Researcher: The binder covers a surface of helices and loops on a bacterial cytochrome c domain-containing protein, where hydrophobic side chains lie among charged ones.

The target is: MRWLVVVWLMGWGLMQAQVAWADPQVPVMNPFSGDKRAIREGRSSYRNFCSNCHGGKADGRGERGQGANLRKFKKGFQKYVKIVKEGREVKGRIQNMPAWGKVLPEDEIFKIGAYLETLAKEGANWGEASRK

The starting 94-residue minibinder is: SDEEADARAVVAARRRIEREAREEVRRQRRLARGLGEELTPREILIVYLQAARETAYEAMHEMVEKYRGKGYPRRLARFLMDVLFFTQSALSLL

Computed backbone of the complex, before any changes:
């Protein structure tokens, strides 16, 4: 069983990586930060794809109840992009964060981040990840 | 109407996901038999769920490509999200 799953995952994973997205260098700072049109577009995308888990206020109070409180996000923009692209999968737990890199183009992920930045509370960090 | 087209797209996406998952199970069973083995019921379920999840990712990517900047069809987007959620959760518990 484990060998068949490994072979299948390797084959599917390679095909999806080739089709789903390129991995250009992610900027340290969000190029859409403060851009009103990008923020409006990011809000729309957030509501379509993220709010069920992270809540309409991005406070982690989503319908499905397992989203992080994004108003307090502090890992920096580059880490935000990595987490959203790769998703989260935890064995033995109900895990609901899809690998959005397989679905959303990079600029849309950036625009969602620009929107979330406008909701940031004190202590949040959407810039450089210098404190890890 | 846009709502009717959205509903038809959901039916089409469901059929596609089920078809692709069944076809992948058949392919994997054939490969296993070529090695003198049979997939267990658990292995069949894993293969099915993985194929359904990957097909849902592909369908969602196609929807995003088609509707960028135009507003996504709500029913189709919700359905594909639900498939991703269900398959990922089920696989995590297996």
């Amino acid at each position: 069983m484990r060998w068949l799953v490994v072979v299948w995952l390797m084959g599917w994973g390679l095909m999806q990586a080739q089709v789903a997205w390129a991995d250009p260098q992610v900027p340290v700072m969000n190029p859409f930060s403060g851009d009103k049109r990008a923020i409006r577009e990011g809000r729309s995308s957030y509501r379509n794809f993220c709010s069920n888990c992270h809540g309409g206020k991005a406070d982690g109070r989503g319908e499905r109840g397992q989203g992080a409180n994004l108003r307090k996000f502090k890992k920096g923009f580059q880490k935000y992009v990595k987490i959203v692209k790769e998703g989260r999968e935890v064995k033995g737990r109900i895990q609901n964060m899809p690998a959005w890199g397989k679905v959303l183009p990079e600029d849309e992920i950036f625009k969602i981040g620009a929107y979330l930045e406008t909701l940031a509370k004190e202590g949040a960090n959407w810039g450089e990840a210098s404190r890890k | 109407s846009d709502e009717e087209a959205d509903a038809r797209a959901v039916v089409a996406a469901r059929r596609r996901i089920e078809r692709e998952a069944r076809e992948e199970v058949r392919r994997q069973r054939r490969l296993a038999r070529g090695l003198g083995e049979e997939l267990t019921p658990r292995e069949i379920l894993i293969v099915y769920l993985q194929a359904a999840r990957e097909t849902a990712y592909e369908a969602m990517h196609e929807m995003v490509e088609k509707y960028r900047g135009k507003g996504y069809p709500r029913r189709l987007a919700r359905f594909l999200m639900d498939v991703l959620f269900f398959t990922q959760s089920a696989l995590s518990l297996l």

How are swaps in the binder judged?

Modeller: Each variant is compared with the reference, the best design so far. Structures and outcomes alike come from computation, not from an assay.

Researcher: Do A51->Q, R78->Y, M81->L and D82->E render the binder less effective?

Modeller: No, it is predicted to be about equally effective. In helix 3, Y78 gives up a salt bridge to target E63 but also removes a positive charge near target R64, perhaps an even trade. L81 keeps target W100 and loses F49, E82 still pairs with target R64, and Q51 makes no steady contact.

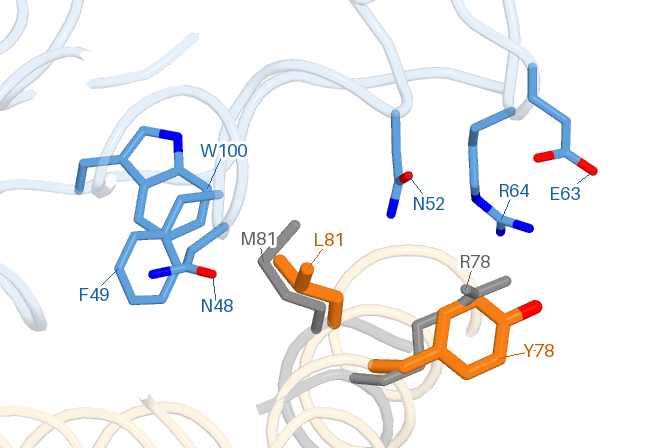
M81->L and R78->Y near target F49, E63, R64 and W100, with old side chains gray, new ones orange and target residues blue. These views use one predicted model apiece and draw its polar contacts as dashes; the discussion ignores those that don't recur across predictions.

Researcher: With A51->M, M60->A, L84->E and F85->I, would the binder lose grip?

Modeller: Yes, its predicted grip loosens greatly. M60 in helix 2 lies against target F49, W100 and V103, whereas alanine reaches only V103. E84 brings a charge against target P98, and position 85 moves from target R64 to Q95. Lost hydrophobic packing is a plausible cause, though no swap is isolated.

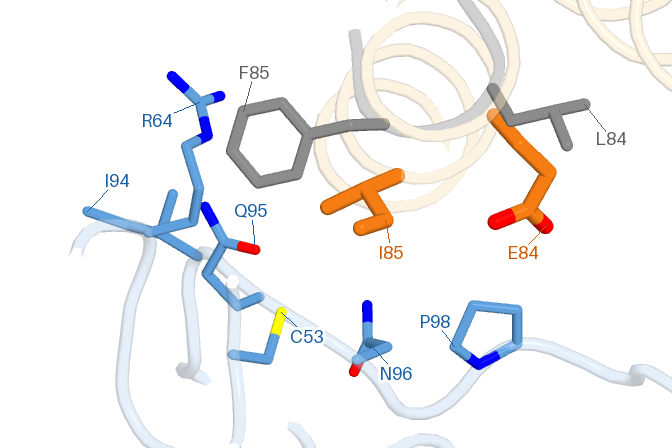
F85->I and L84->E near target R64, Q95 and P98.

Researcher: Pick the word for binding with Q50->E: stronger or weaker?

Modeller: Neither; it is modelled as about equal. Q50 in helix 2 only grazes target V5 and L9, so losing those contacts seems to cost little.

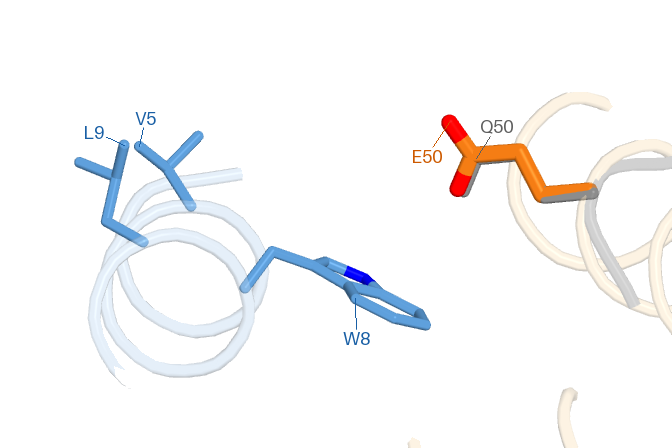
Q50->E near target V5, W8 and L9.

Researcher: What is the expected outcome of Q28->W, E58->Q, M63->T and S89->N?

Modeller: Probably unchanged binding. N89 in helix 3 adds a hydrogen bond to the backbone of target I94, while binder R53 loses its salt bridge to target E89. These may cancel. The other new side chains make no lasting contact.

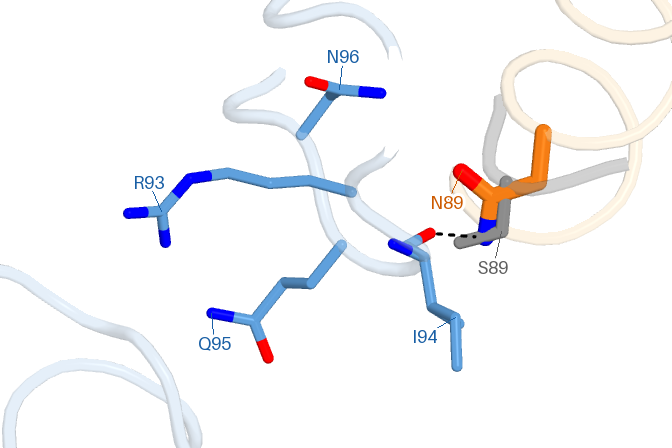
S89->N near target R93, I94, Q95 and N96.

Researcher: Do E43->D, E54->R, E58->M and S92->N make binding less effective?

Modeller: Yes, far less, by prediction. Reversing the charge at 54 in helix 2 removes a salt bridge to target K102. N92 in helix 3 loses the backbone hydrogen bond that serine makes with target G92. The binder shifts, and its Y57 leaves target P98 and A99.

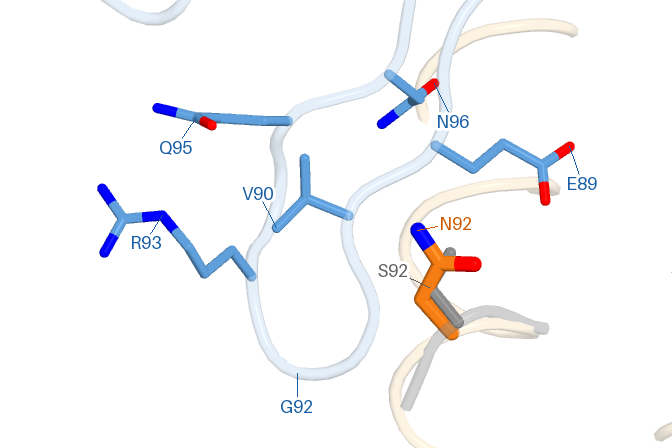
S92->N near target V90, G92, R93 and Q95.

Researcher: Would R42->Y, A51->V, R68->G and D82->T loosen its grip?

Modeller: Yes, the computed grip loosens. R68, in a binder loop, rests on target P105 and pairs with D107; glycine has no side chain for either job. T82 hydrogen-bonds to target R64 in place of a salt bridge. V51's new contact with target M10 apparently cannot compensate.

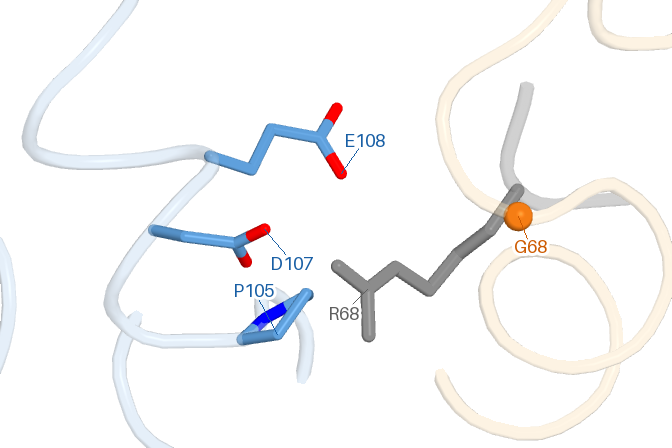
R68->G near target P105, D107 and E108.

Researcher: Stronger or weaker with L39->M?

Modeller: Neither; predicted binding is about equal. This loop position has no steady target contact with either side chain. Binder L93 gains contact with target I94, without evident benefit.

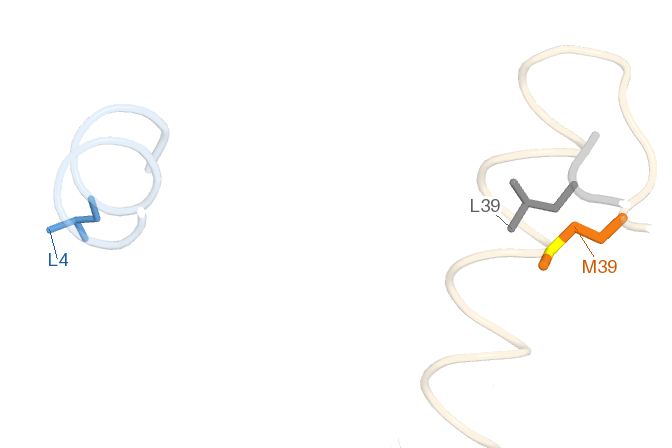
L39->M near target L4.

Researcher: What should we expect from Q28->I, R53->L, E54->N and Y72->H?

Modeller: Probably much diminished binding. The variant cannot be placed reliably, so its contacts are unknown. The swaps remove the helix 2 charges that pair with target E89 and K102, and put a more polar ring at the loop position facing target N48 and F49. Either change could contribute.

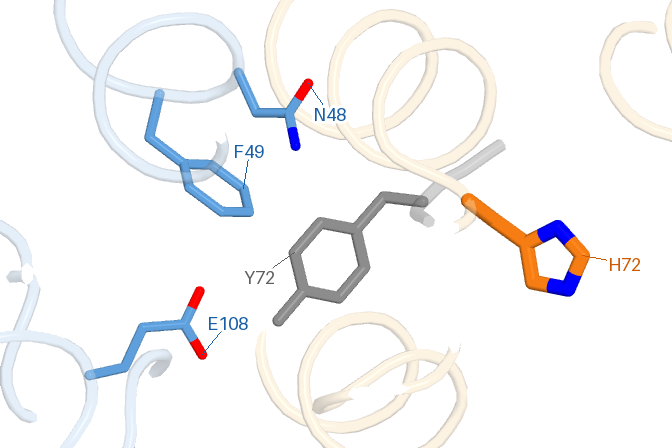
Y72->H near target N48, F49 and E108, with the variant laid onto the reference pose.

Researcher: Do E43->D, Y57->R, L84->Y and L93->I leave the binder less effective?

Modeller: Yes, it is predicted to bind less well. Y57 in helix 2 spreads across target P98, A99, K102 and V103 and hydrogen-bonds to A99's backbone. Arginine engages only K102, suggesting that the ring fits better. Y84 settles against target P98, but binder E54 loses its salt bridge.

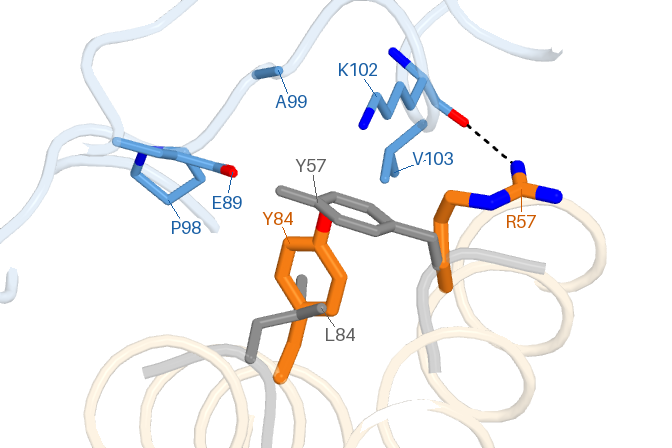
Y57->R and L84->Y near target P98, A99, K102 and V103.

Researcher: If A5->E, E37->Y, Y72->L and L93->M were made, would it lose grip?

Modeller: No, its modelled grip tightens, and this variant becomes the reference. L72 keeps the loop against target N48 and F49, while M93 in helix 3 extends from target G92 to R93 and I94. Binder S92 gains a hydrogen bond to target N96, though binder R42 now approaches the like-charged target K91. E5 and Y37 lie off the interface, so 72 and 93 are the likelier contributors.

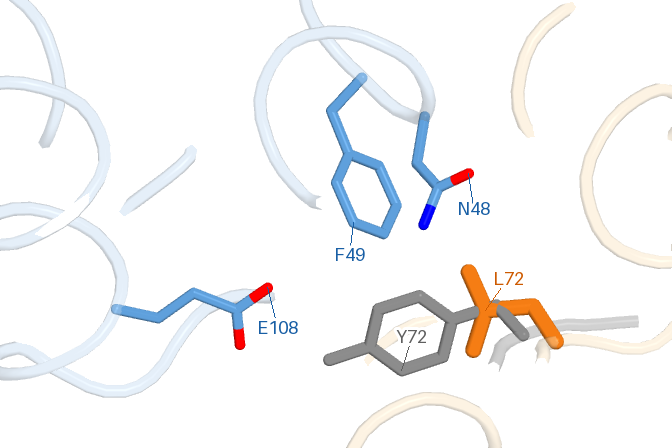
Y72->L near target N48, F49 and E108.

Researcher: Stronger or weaker with R53->H, L72->E, L84->Y and L94->S?

Modeller: Much weaker, in the prediction. H53 loses the salt bridge to target E89, and E72 puts a negative charge against target F49 and near E108, which is probably unfavorable. Y84 still meets target P98, S94 loses a faint contact with target K91, and the binder shifts.

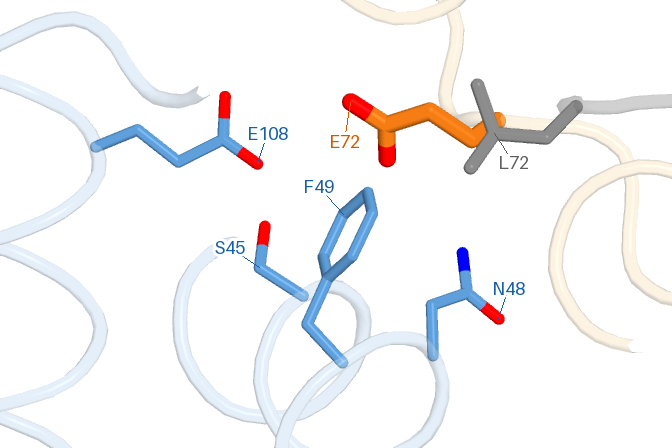
L72->E near target N48, F49 and E108.

Researcher: What is the expected outcome of A77->H?

Modeller: Probably improved binding, so the swap joins the reference. Alanine here in helix 3 makes no steady contact, whereas histidine reaches target N48, packing against it and hydrogen-bonding to its backbone. Binder L84 also gains target W100, and binder Q88 gains target P98. This lone swap earns the credit, likely through its longer reach and polar ring.

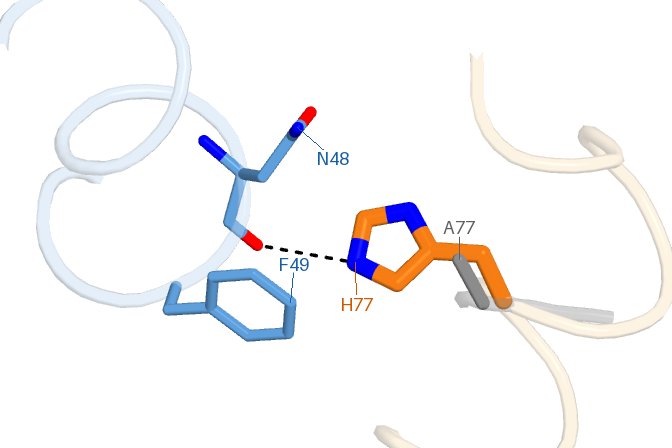
A77->H near target N48 and F49.

Researcher: Do R53->A, M60->F, L84->Y and F85->N render it less effective?

Modeller: Yes, predicted binding falls sharply, and no trustworthy pose emerges. Alanine cannot pair with target E89, larger rings at 60 and 84 may crowd target W100, and N85 lacks the ring that lies against target R64. These are inferences from the old contacts alone.

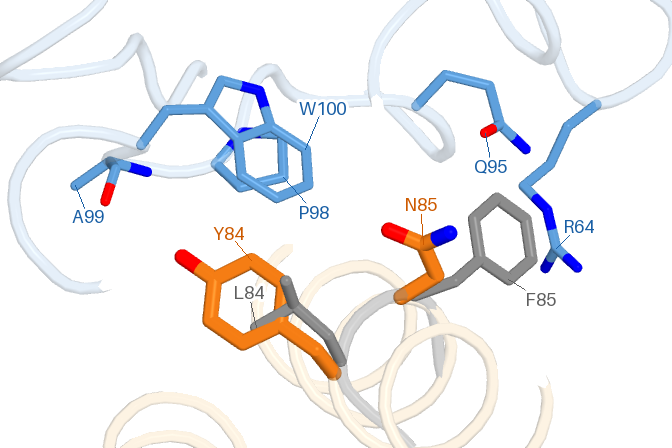
F85->N and L84->Y near target R64, P98 and W100, with the variant laid onto the reference pose.

Researcher: Would R42->E, E58->K, V83->Y and T87->V cost it grip?

Modeller: No, its computed grip tightens, and all four carry forward. None of the new side chains, in helices 2 and 3, touches the target steadily, so contacts explain little. E42 removes the positive charge near target K91, which may relieve repulsion.

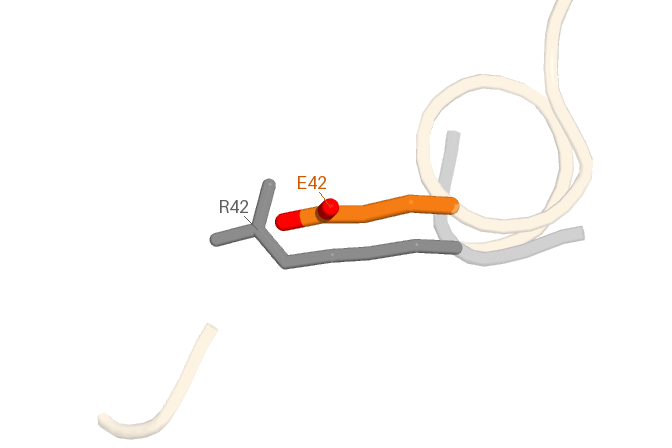
R42->E, with no target residue close enough to draw.

Researcher: Stronger or weaker with L31->K, L39->H, M60->K and L72->M?

Modeller: Weaker, as modelled, and in a different pose. K60 leaves target W100 and V103, keeps F49 and hydrogen-bonds to N48's backbone, while M72 loses the loop's hold on target N48 and F49. A charge probably suits this hydrophobic patch poorly.

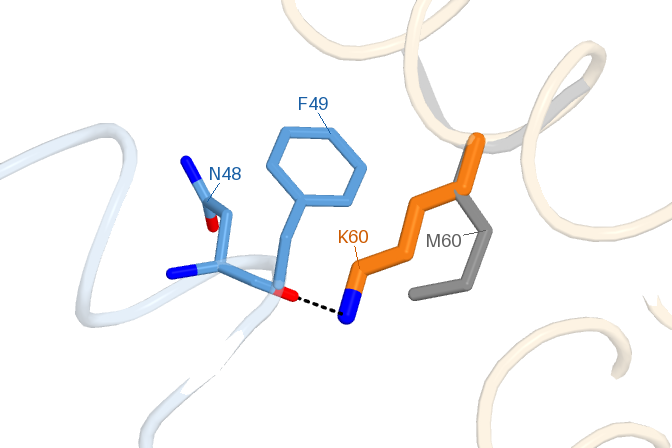
M60->K near target N48 and F49, with the old binder laid onto the new pose.

Researcher: What is expected of V47->A?

Modeller: Probably unchanged binding. Neither side chain at this helix 2 position has a lasting target contact, and the reference keeps valine.

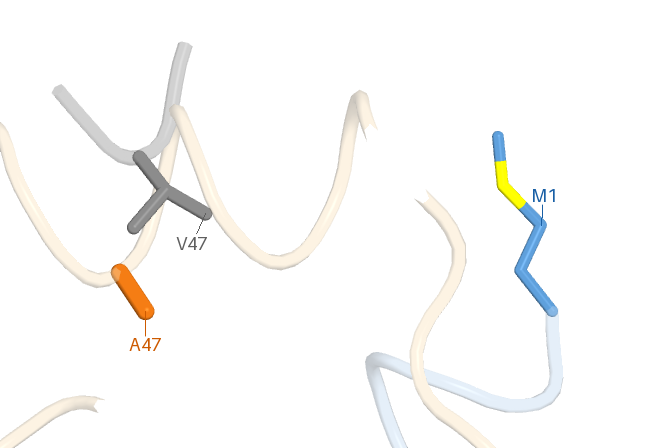
V47->A near target M1.

Researcher: Do Y57->Q, R68->H, F85->L and M93->T make it less effective?

Modeller: Yes, it is predicted to be less effective. Q57 keeps target K102 and V103 but loses P98 and A99. H68 releases target P105 and D107, L85 loses target C53, and T93 leaves target G92. The cost may be shared among them.

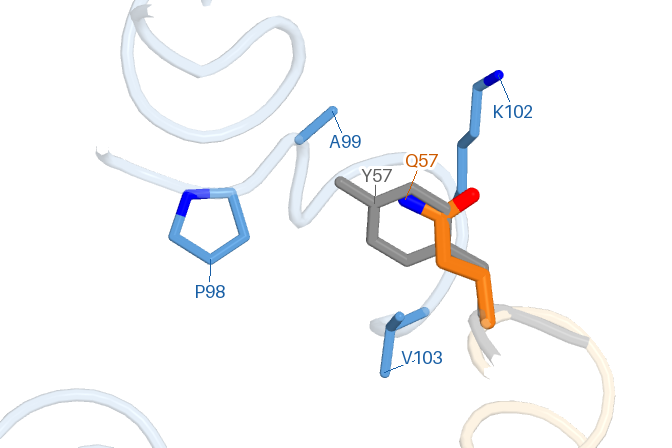
Y57->Q near target P98, A99, K102 and V103.

Researcher: Which design is best overall?

Modeller: The one carrying A5->E, E37->Y, R42->E, E58->K, Y72->L, A77->H, V83->Y, T87->V and L93->M. It is predicted to bind far better than the start, with a confidently modelled interface.

Its sequence is: SDEEEDARAVVAARRRIEREAREEVRRQRRLARGLGYELTPEEILIVYLQAARETAYKAMHEMVEKYRGKGLPRRLHRFLMDYLFFVQSALSML

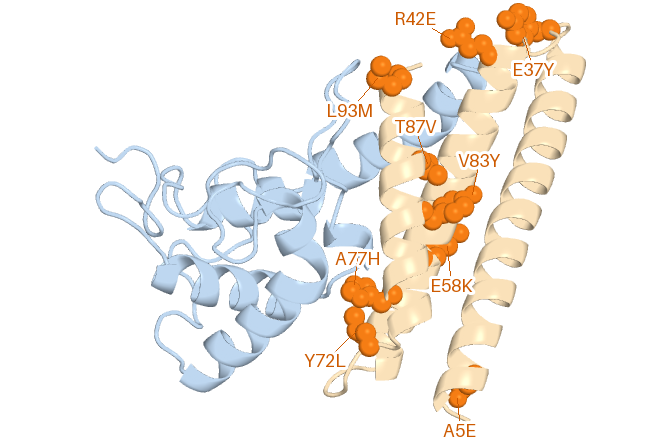
The whole final complex, target pale blue and binder pale orange, with side chains that differ from the start as orange spheres.

Researcher: What does this target want from a binder?

Modeller: The predictions favor hydrophobic side chains over target F49, P98, W100, V103 and L104, supplied by binder M60, V64, L72, M81 and L84, with aromatic rings at 57 and 85. Around them, binder R53, E54, R68 and D82 complement target E89, K102, D107 and R64, respectively. Histidine at 77 reaches the backbone of target N48, and a small serine at 92 hydrogen-bonds into the target loop around G92.

They disfavor charge at 60 or 72, shrinking or enlarging M60, tyrosine at 84, replacing Y57 or F85, and stripping the charges from 53, 54 or 68. A positive charge near target K91 may also be best avoided. These warnings come from combined swaps, so each is less certain than the predicted benefit of H77.